The starting design was a 69-residue minibinder that laid four strands against a largely β-stranded surface of its target, a Roadblock/LAMTOR2 domain-containing protein from Aliiglaciecola.

Target sequence: MDRIEQFFKGYATTLDQGLLVQLSDFSGKSLVFVTDDTKQICHSDAEIINVHETILKALQAGSVTKHVPKIIQSMRLSESVLFVKVRWDLYDQNEKLLFSCYCSYTLQTDEETLFKILVIVLDDEQKQLSELIKQFWN

Starting binder: GDEITVIDYRSRFDPNPDPDDPNIKAYEFVIVLESDGKLKEITDIDYSDENGEIVDTEITAREIDPEDQ

Predicted complex (target, then binder):
């Protein structure tokens, strides 16, 4: 799982740096973002960037400056599709753990080394991040 | 093409999935994807303790043929 771990470490670094355009490069031509309250189907780079901007604004409102992923489990759904469960530990500028949440990702891969995010499911049982996202959604 | 389409999504919270352990809660989601003319259903169940820590996860997938002649 080094390739999957490396992918999410790169995604985490991009989140840490707040690089919205680069975040869209982790997705394919479309993205579905799903929470208990939201199902957003994105068909353009602008819509994908808007989803990530909403996520980053919510993280900033929560004082998060460092995003640490832990791969909980992965499953191959087909030759080109992976399903990955990730725990995010979220820290402030003093390396204090603020809270944790889980996201599930559906990834497409053509050559085992190039992953694109197709679906993000925010599985936030404690509703910490999902409540912040609702403040910035729309 | 090789595009993946989300067909369905649902989630459910179960505050008492194990009647013998009242401190365990479950959060389930189901997503249905279409790829290469086939449907794949993914079920993800997270079991958490009273502190919100996940203590077990079950992820399963099954393939559904959309047409059956």
């Amino acid at each position: 799982m080094d390739r999957i771990e490396q992918f999410f470490k790169g995604y985490a670094t991009t989140l840490d740096q707040g690089l919205l355009v680069q975040l869209s490069d982790f997705s394919g031509k479309s993205l579905v973002f799903v929470t208990d309250d939201t199902k957003q189907i994105c068909h353009s780079d602008a819509e994908i960037i808007n989803v990530h901007e909403t996520i980053l604004k919510a993280l900033q409102a929560g004082s998060v400056t460092k995003h640490v992923p832990k791969i909980i489990q992965s499953m191959r759904l087909s030759e080109s599709v992976l399903f990955v469960k990730v725990r995010w530990d979220l820290y402030d500028q003093n390396e204090k753990l603020l809270f944790s949440c889980y996201c599930s990702y559906t990834l497409q891969t053509d050559e085992e080394t190039l992953f694109k995010i197709l679906v993000i499911v925010l599985d936030d049982e404690q509703k910490q991040l999902s409540e912040l996202i609702k403040q910035f959604w729309n | 093409g090789d595009e993946i389409t989300v067909i369905d999504y649902r989630s459910r919270f179960d505050p008492n999935p194990d009647p013998d352990d009242p401190n365990i809660k479950a959060y389930e989601f189901v997503i249905v994807l279409e790829s290469d003319g086939k449907l794949k259903e993914i079920t993800d169940i997270d079991y958490s303790d009273e502190n919100g820590e996940i203590v077990d996860t079950e992820i399963t997938a099954r393939e559904i043929d959309p047409e059956d002649q």

Binder residues F29, I42 and I59 gathered around the target's F83, while I4, V6 and Y9 on the first strand covered other hydrophobic side chains. Polar links included a hydrogen bond from binder Y27 to target D36 and salt bridges from binder D44 and D46 to target K85. All structures here were predicted, and every effect on binding was judged from a model's rating of the interface rather than measured. Each mutant was compared with the parent sequence, meaning the best design up to that point.

## Mutant 1: Y27->F and F29->R

On the binder's second strand, Y27 hydrogen-bonded to target D36, and F29 rested against target F83, S104 and V121. Substituting both made the modelled interaction much weaker, and the binder could not be placed reliably. Losing a hydroxyl and putting a charge on a mostly nonpolar patch were both plausible causes.

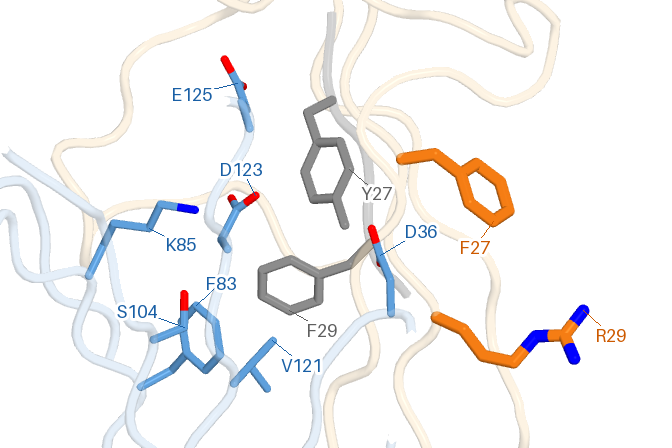
Y27->F and F29->R overlaid on the parent pose near target D36, F83 and V121, with old side chains gray, new ones orange and target residues blue. Here and below, any dashes link polar atoms that lie close in one sampled model; only those that persist from model to model count as bonds in the text.

## Mutant 2: I42->T and T60->I

Binder I42, on the third strand, lay against target L77 and F83, while T60 on the fourth only grazed target M75. The mutant was far inferior by the score and had no dependable pose. Threonine probably covered the hydrophobic patch poorly, although its effect could not be separated from that of T60->I.

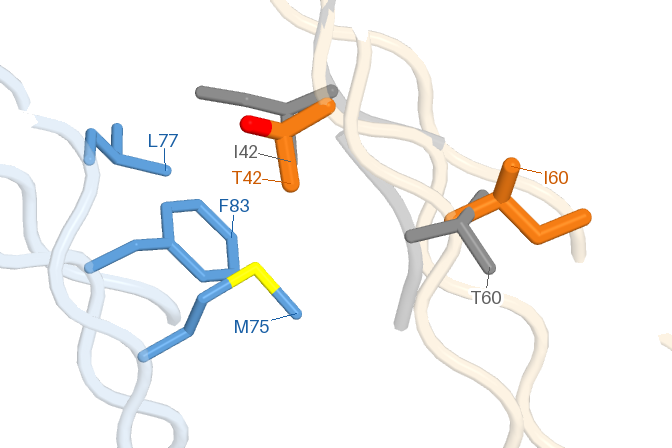
I42->T and T60->I overlaid on the parent pose beside target M75, L77 and F83.

## Mutant 3: I4->W and V6->R

In the binder's first strand, I4 touched target V81 and L118, and V6 touched target V32. These substitutions were expected to reduce affinity. The prediction was too uncertain to show new contacts, but either the bulky indole or the charged arginine may have fitted badly among these aliphatic side chains.

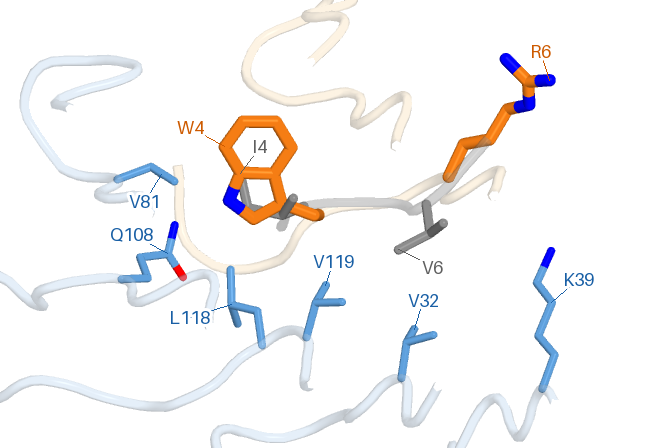
I4->W and V6->R with target V32, V81 and L118.

## Mutant 4: D46->Y

Binder D46, on the third strand, formed a salt bridge with target K85 but also sat near the target's acidic D123 and E125. Tyrosine here was computed to be unfavorable, leaving the binder's position unresolved. The attraction to the lysine may have been worth more than relief from the neighboring negative charges.

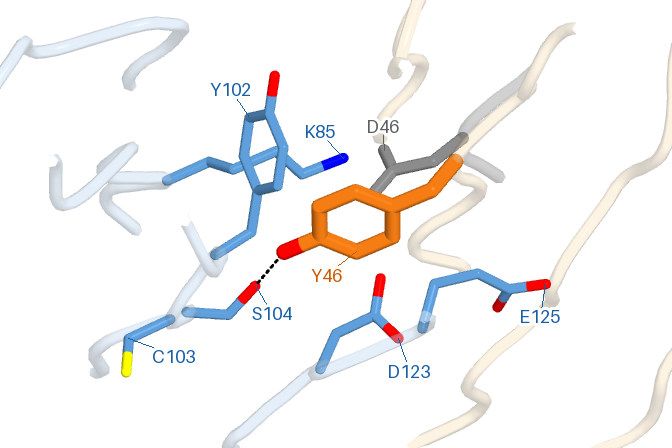
D46->Y with target K85, Y102, D123 and E125.

## Mutant 5: F29->S and I54->V

Binder F29 covered target F83, S104 and V121, and the loop residue I54 leaned on target Y102. With both side chains shortened, the modelled interaction got weaker. No trustworthy arrangement emerged. Removing an aromatic ring was the more drastic change and the likelier cause, though this pair alone could not establish that.

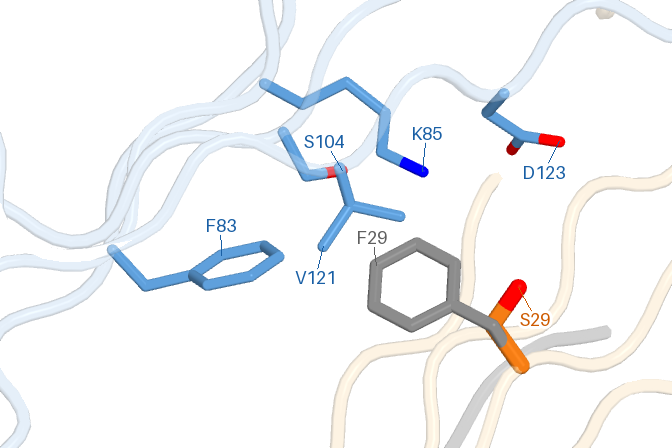
F29->S with target F83, S104 and V121.

## Mutant 6: Y9->H and T57->N

Y9 on the binder's first strand contacted target V34, while T57 on the fourth brushed target Q73. Predicted affinity was essentially unchanged, so the parent sequence was kept.

H9 still touched target V34 and hydrogen-bonded to the backbone of target T35, while N57 made only glancing contacts. Elsewhere, binder V6 gained contacts with target V34 and K39, but binder Y27 and K40 lost some packing. These gains and losses may have cancelled out.

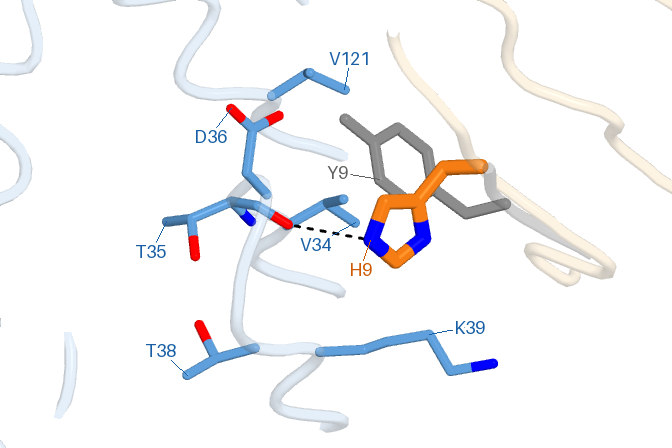
Y9->H with target V34, T35 and D36.

## Mutant 7: Y27->M

Besides hydrogen-bonding to target D36, binder Y27 packed against that residue and the target's D123 and E125. Methionine was inferior by the score, and the complex could not be modelled with confidence. A flexible side chain with no hydrogen-bond donor was probably a poor match for these acidic loops.

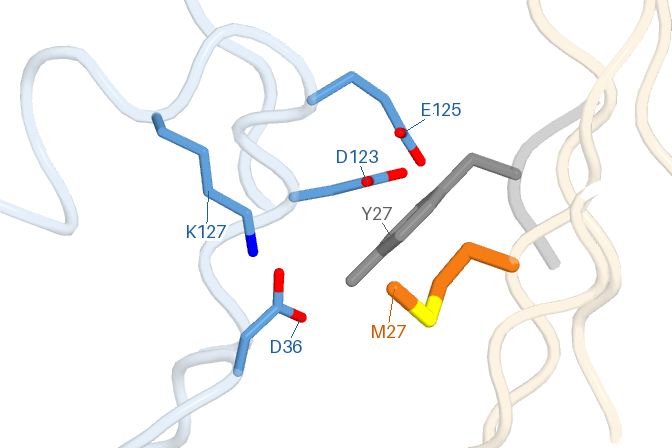
Y27->M with target D36, D123 and E125.

## Mutant 8: Y9->L and D44->W

Binder Y9 sat on target V34. D44, on the binder's third strand, paired with target K85 and hydrogen-bonded to target S104, close to the like charge of D123. The two substitutions were computed to be highly unfavorable, with no clear docking arrangement. Tryptophan could not preserve the salt bridge and may have crowded the site, but the leucine could also have contributed.

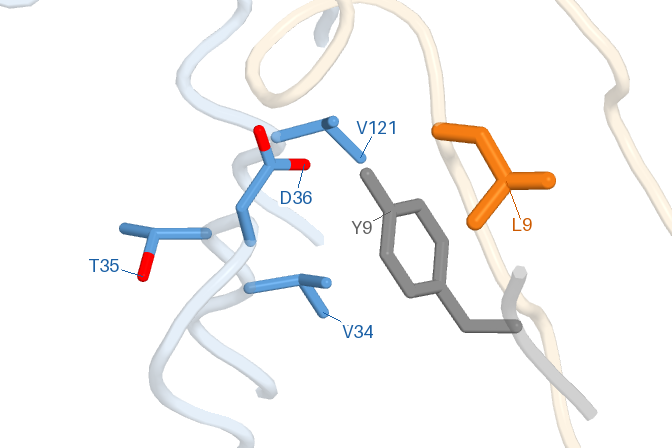
Y9->L overlaid on the parent pose near target V34, D36 and V121.

## Mutant 9: V6->L and I42->G

Binder V6 met target V32, and binder I42 spanned target L77 and F83. A large reduction in affinity was expected for this mutant, whose contacts could not be assigned. Glycine offers no side chain for packing and tends to destabilize strands. As in mutant 2, suspicion fell on the loss of I42, though neither mutant isolated it.

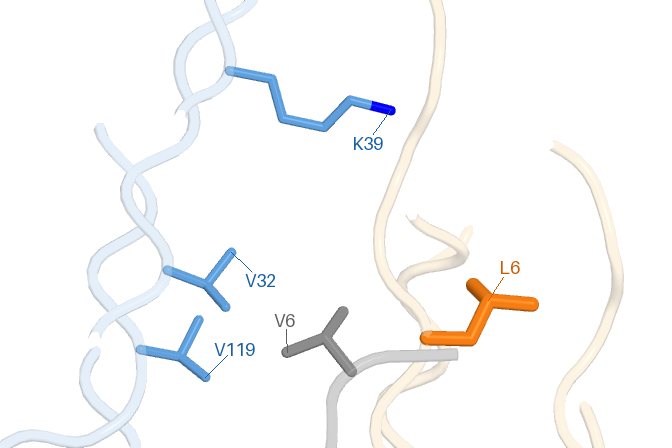
V6->L with target V32, K39 and V119.

## Mutant 10: K40->W

K40, on the binder's third strand, lay along target L77 and hydrogen-bonded to its backbone. The modelled interaction became far weaker with tryptophan, and no reliable pose remained. A rigid ring probably could not reach the backbone as the slender, flexible lysine had.

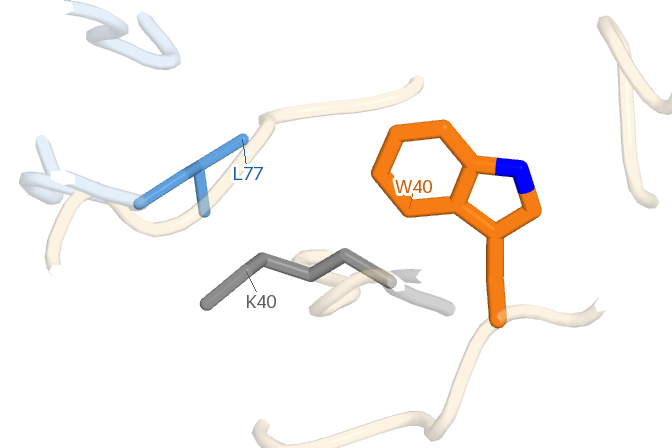
K40->W overlaid on the parent pose beside target L77.

## Mutant 11: S35->I

S35, on the binder's second strand, had no consistent contact with the target. Isoleucine was expected to enhance affinity greatly, and this mutant became the parent sequence.

I35 packed against target L77 and V81, apparently covering a hydrophobic patch that serine had left unused. Its β-branched shape also suits a strand. Elsewhere, binder V6 gained packing and a backbone hydrogen bond with target K39, and binder Y9 gained a hydrogen bond to target D36. Binder Y27 and K40 lost some packing, and D44 lost its hydrogen bond to target S104.

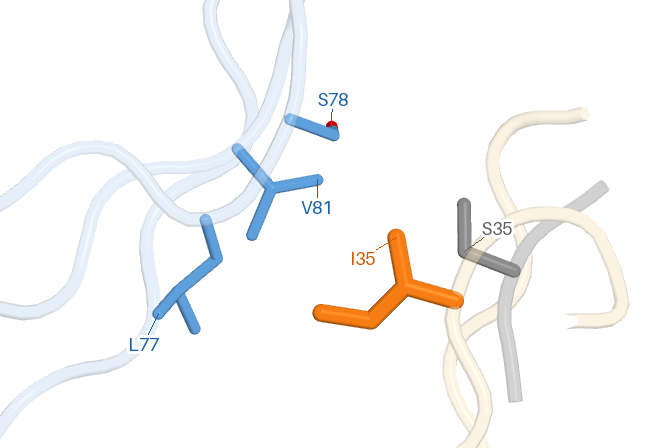
S35->I with target L77, S78 and V81.

## Mutant 12: I35->Q

The binder's new I35, resting on target L77 and V81, was exchanged for glutamine. The substitution was computed to be unfavorable. Q35 only skimmed target S78, S80 and V81, which suggested that the site called for nonpolar surface and that length alone was not enough.

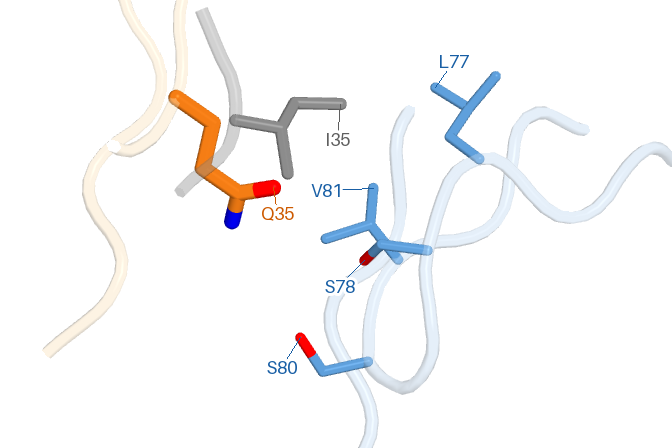
I35->Q with target L77, S78, S80 and V81.

## Mutant 13: L33->A

Binder L33, on the second strand, made only light contact with target L77, T106 and V119. By the score, alanine was far inferior, and the binder's placement became uncertain. Such slight contacts did not explain so large an effect. Leucine may have filled space between the chains or supported neighboring binder side chains.

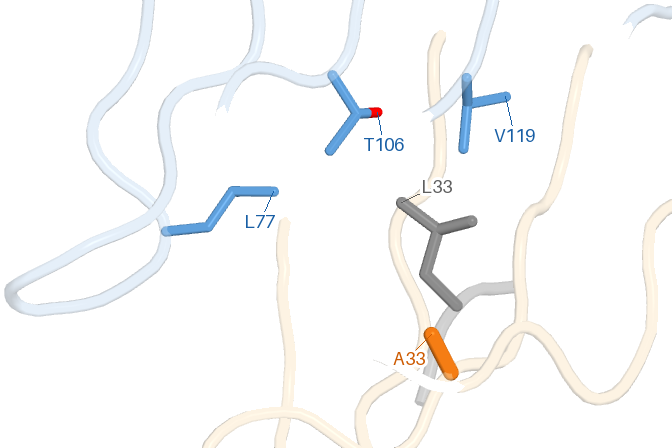
L33->A with target L77, T106 and V119.

## Mutant 14: V6->Y and I59->L

Binder V6 touched target V32, K39 and V119, with a backbone hydrogen bond to K39. On the binder's fourth strand, I59 contacted target Q73, M75, F83 and K85, with a backbone hydrogen bond to Q73. The modelled interaction got stronger, and both substitutions joined the parent sequence.

Y6 kept the packing against target V32 and K39, and L59 kept the isoleucine's contacts except that with K85. Binder I31 now reached target F83, and binder I42 reached target M75. The benefit may have come from closer seating of the hydrophobic center, but neither substitution could be credited alone.

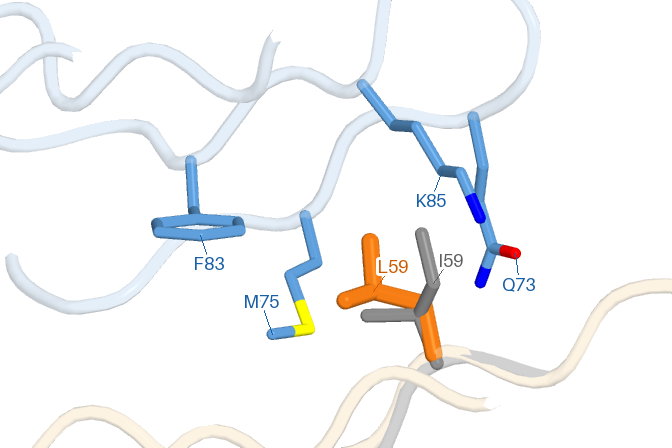
I59->L with target Q73, M75, F83 and K85.

## Mutant 15: I4->V and I54->V

Two binder isoleucines were each trimmed by one carbon: I4, against target V81 and L118, and I54, against target Y102. The mutant was superior by the score and was carried forward as the parent sequence.

V4 retained only target L118, and V54 stayed on target Y102, so the contacts offered no clear reason for the gain. The presence of I54->V here added to the suspicion that F29->S had been the problem in mutant 5.

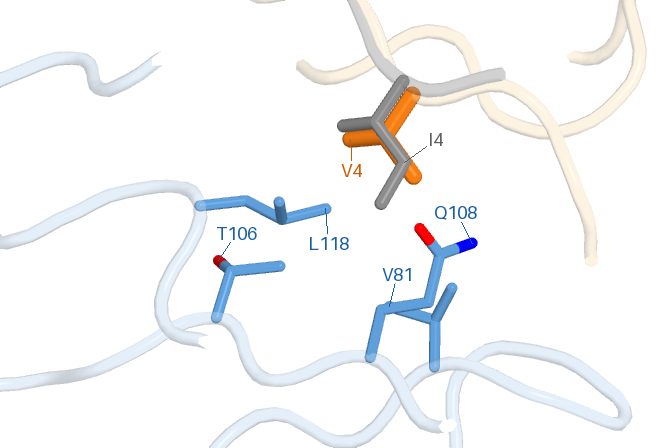
I4->V with target V81, Q108 and L118.

## Mutant 16: I35->W

Tryptophan replaced binder I35, which still lay on target L77 and V81. This was expected to reduce affinity sharply. W35 touched both residues and target S78 as well, so lost contacts were not the explanation. The broad ring probably fitted less comfortably than the compact, branched isoleucine.

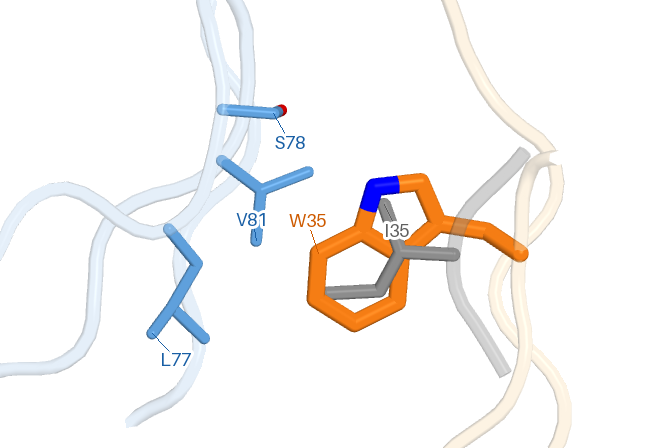
I35->W with target L77, S78 and V81.

## Mutant 17: I31->L

I31, on the binder's second strand, contacted target F83. Its isomer leucine was computed to be about neutral, and the parent sequence retained isoleucine. L31 touched target V119 as well as F83, and binder D2 gained a hydrogen bond to the backbone of target S80. The site appeared to accept either shape, with no evident benefit from the extra contacts.

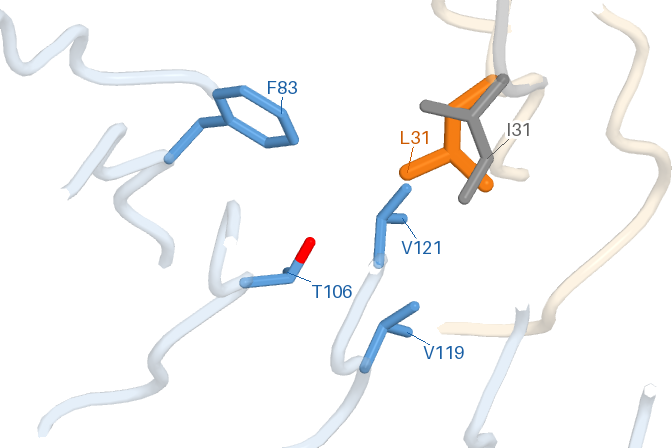
I31->L with target F83 and V119.

## Mutant 18: F13->E and K40->Y

F13, on the binder's first strand, was in marginal contact with target E125, while binder K40 hydrogen-bonded to the backbone of target L77. The modelled interaction weakened greatly, and no convincing pose was found. Glutamate may have been repelled by target E125, and tyrosine, like tryptophan earlier, may have failed to replace the lysine's hydrogen bond.

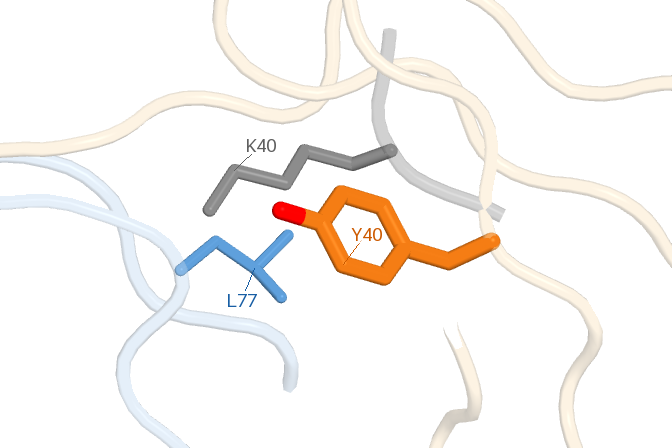
K40->Y overlaid on the parent pose beside target L77.

## Mutant 19: Y27->F and D46->I

Binder Y27 hydrogen-bonded to target D36 and lay against target D123 and E125, while binder D46 paired with target K85. Together the substitutions were computed to be strongly unfavorable.

F27 kept only the contact with target E125, and I46 touched target Y102 but could form no salt bridge. Binder Y9 also lost its hydrogen bond to target D36. Nonpolar packing apparently could not make up for these polar links, in keeping with the single substitutions in mutants 4 and 7.

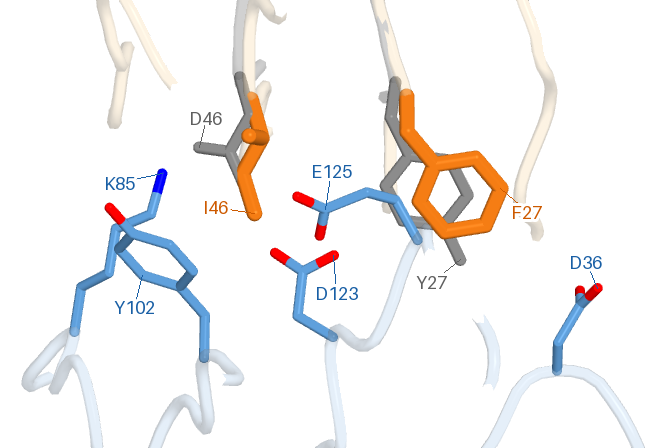
Y27->F and D46->I with target D36, K85, Y102, D123 and E125.

## The best design and what the target favored

The best design was mutant 15, which carried I4->V, V6->Y, S35->I, I54->V and I59->L. It was far superior to the start by the score, and its interface was predicted with confidence.

Final binder: GDEVTYIDYRSRFDPNPDPDDPNIKAYEFVIVLEIDGKLKEITDIDYSDENGEVVDTELTAREIDPEDQ

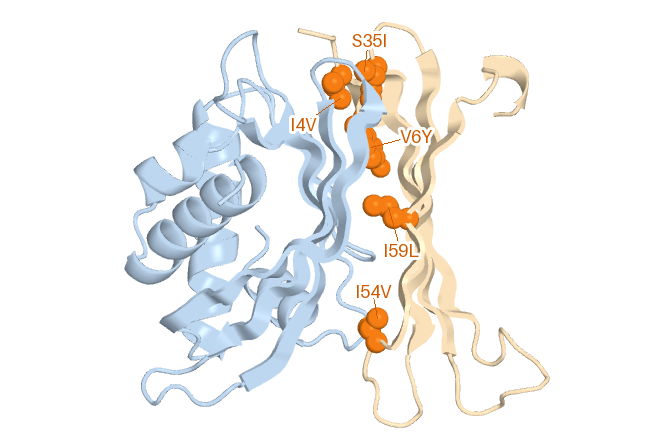
The final complex, with the target pale blue, the binder pale orange and side chains that differ from the start shown as orange spheres.

The predictions favored a binder sheet that covered the target's M75, L77, V81 and F83 with well-fitted hydrophobic side chains. The clearest evidence came from binder position 35, where isoleucine outranked serine, glutamine and tryptophan. Leucine was much preferred to alanine at 33, and either isoleucine or leucine served at 31. Binder F29, I42 and L59 completed this center, although they were only examined in paired substitutions. The same caution applied to the favored valines at 4 and 54 and tyrosine at 6.

Around that center, the predictions favored specific polar partners on the binder: tyrosine at 27 for target D36, lysine at 40 for the backbone of target L77, and aspartate at 46, and probably at 44, for target K85. They disfavored shrinking the central hydrophobic side chains or making them polar, placing tryptophan at binder position 35 or 40, and trading those hydrogen bonds and salt bridges for hydrophobic bulk.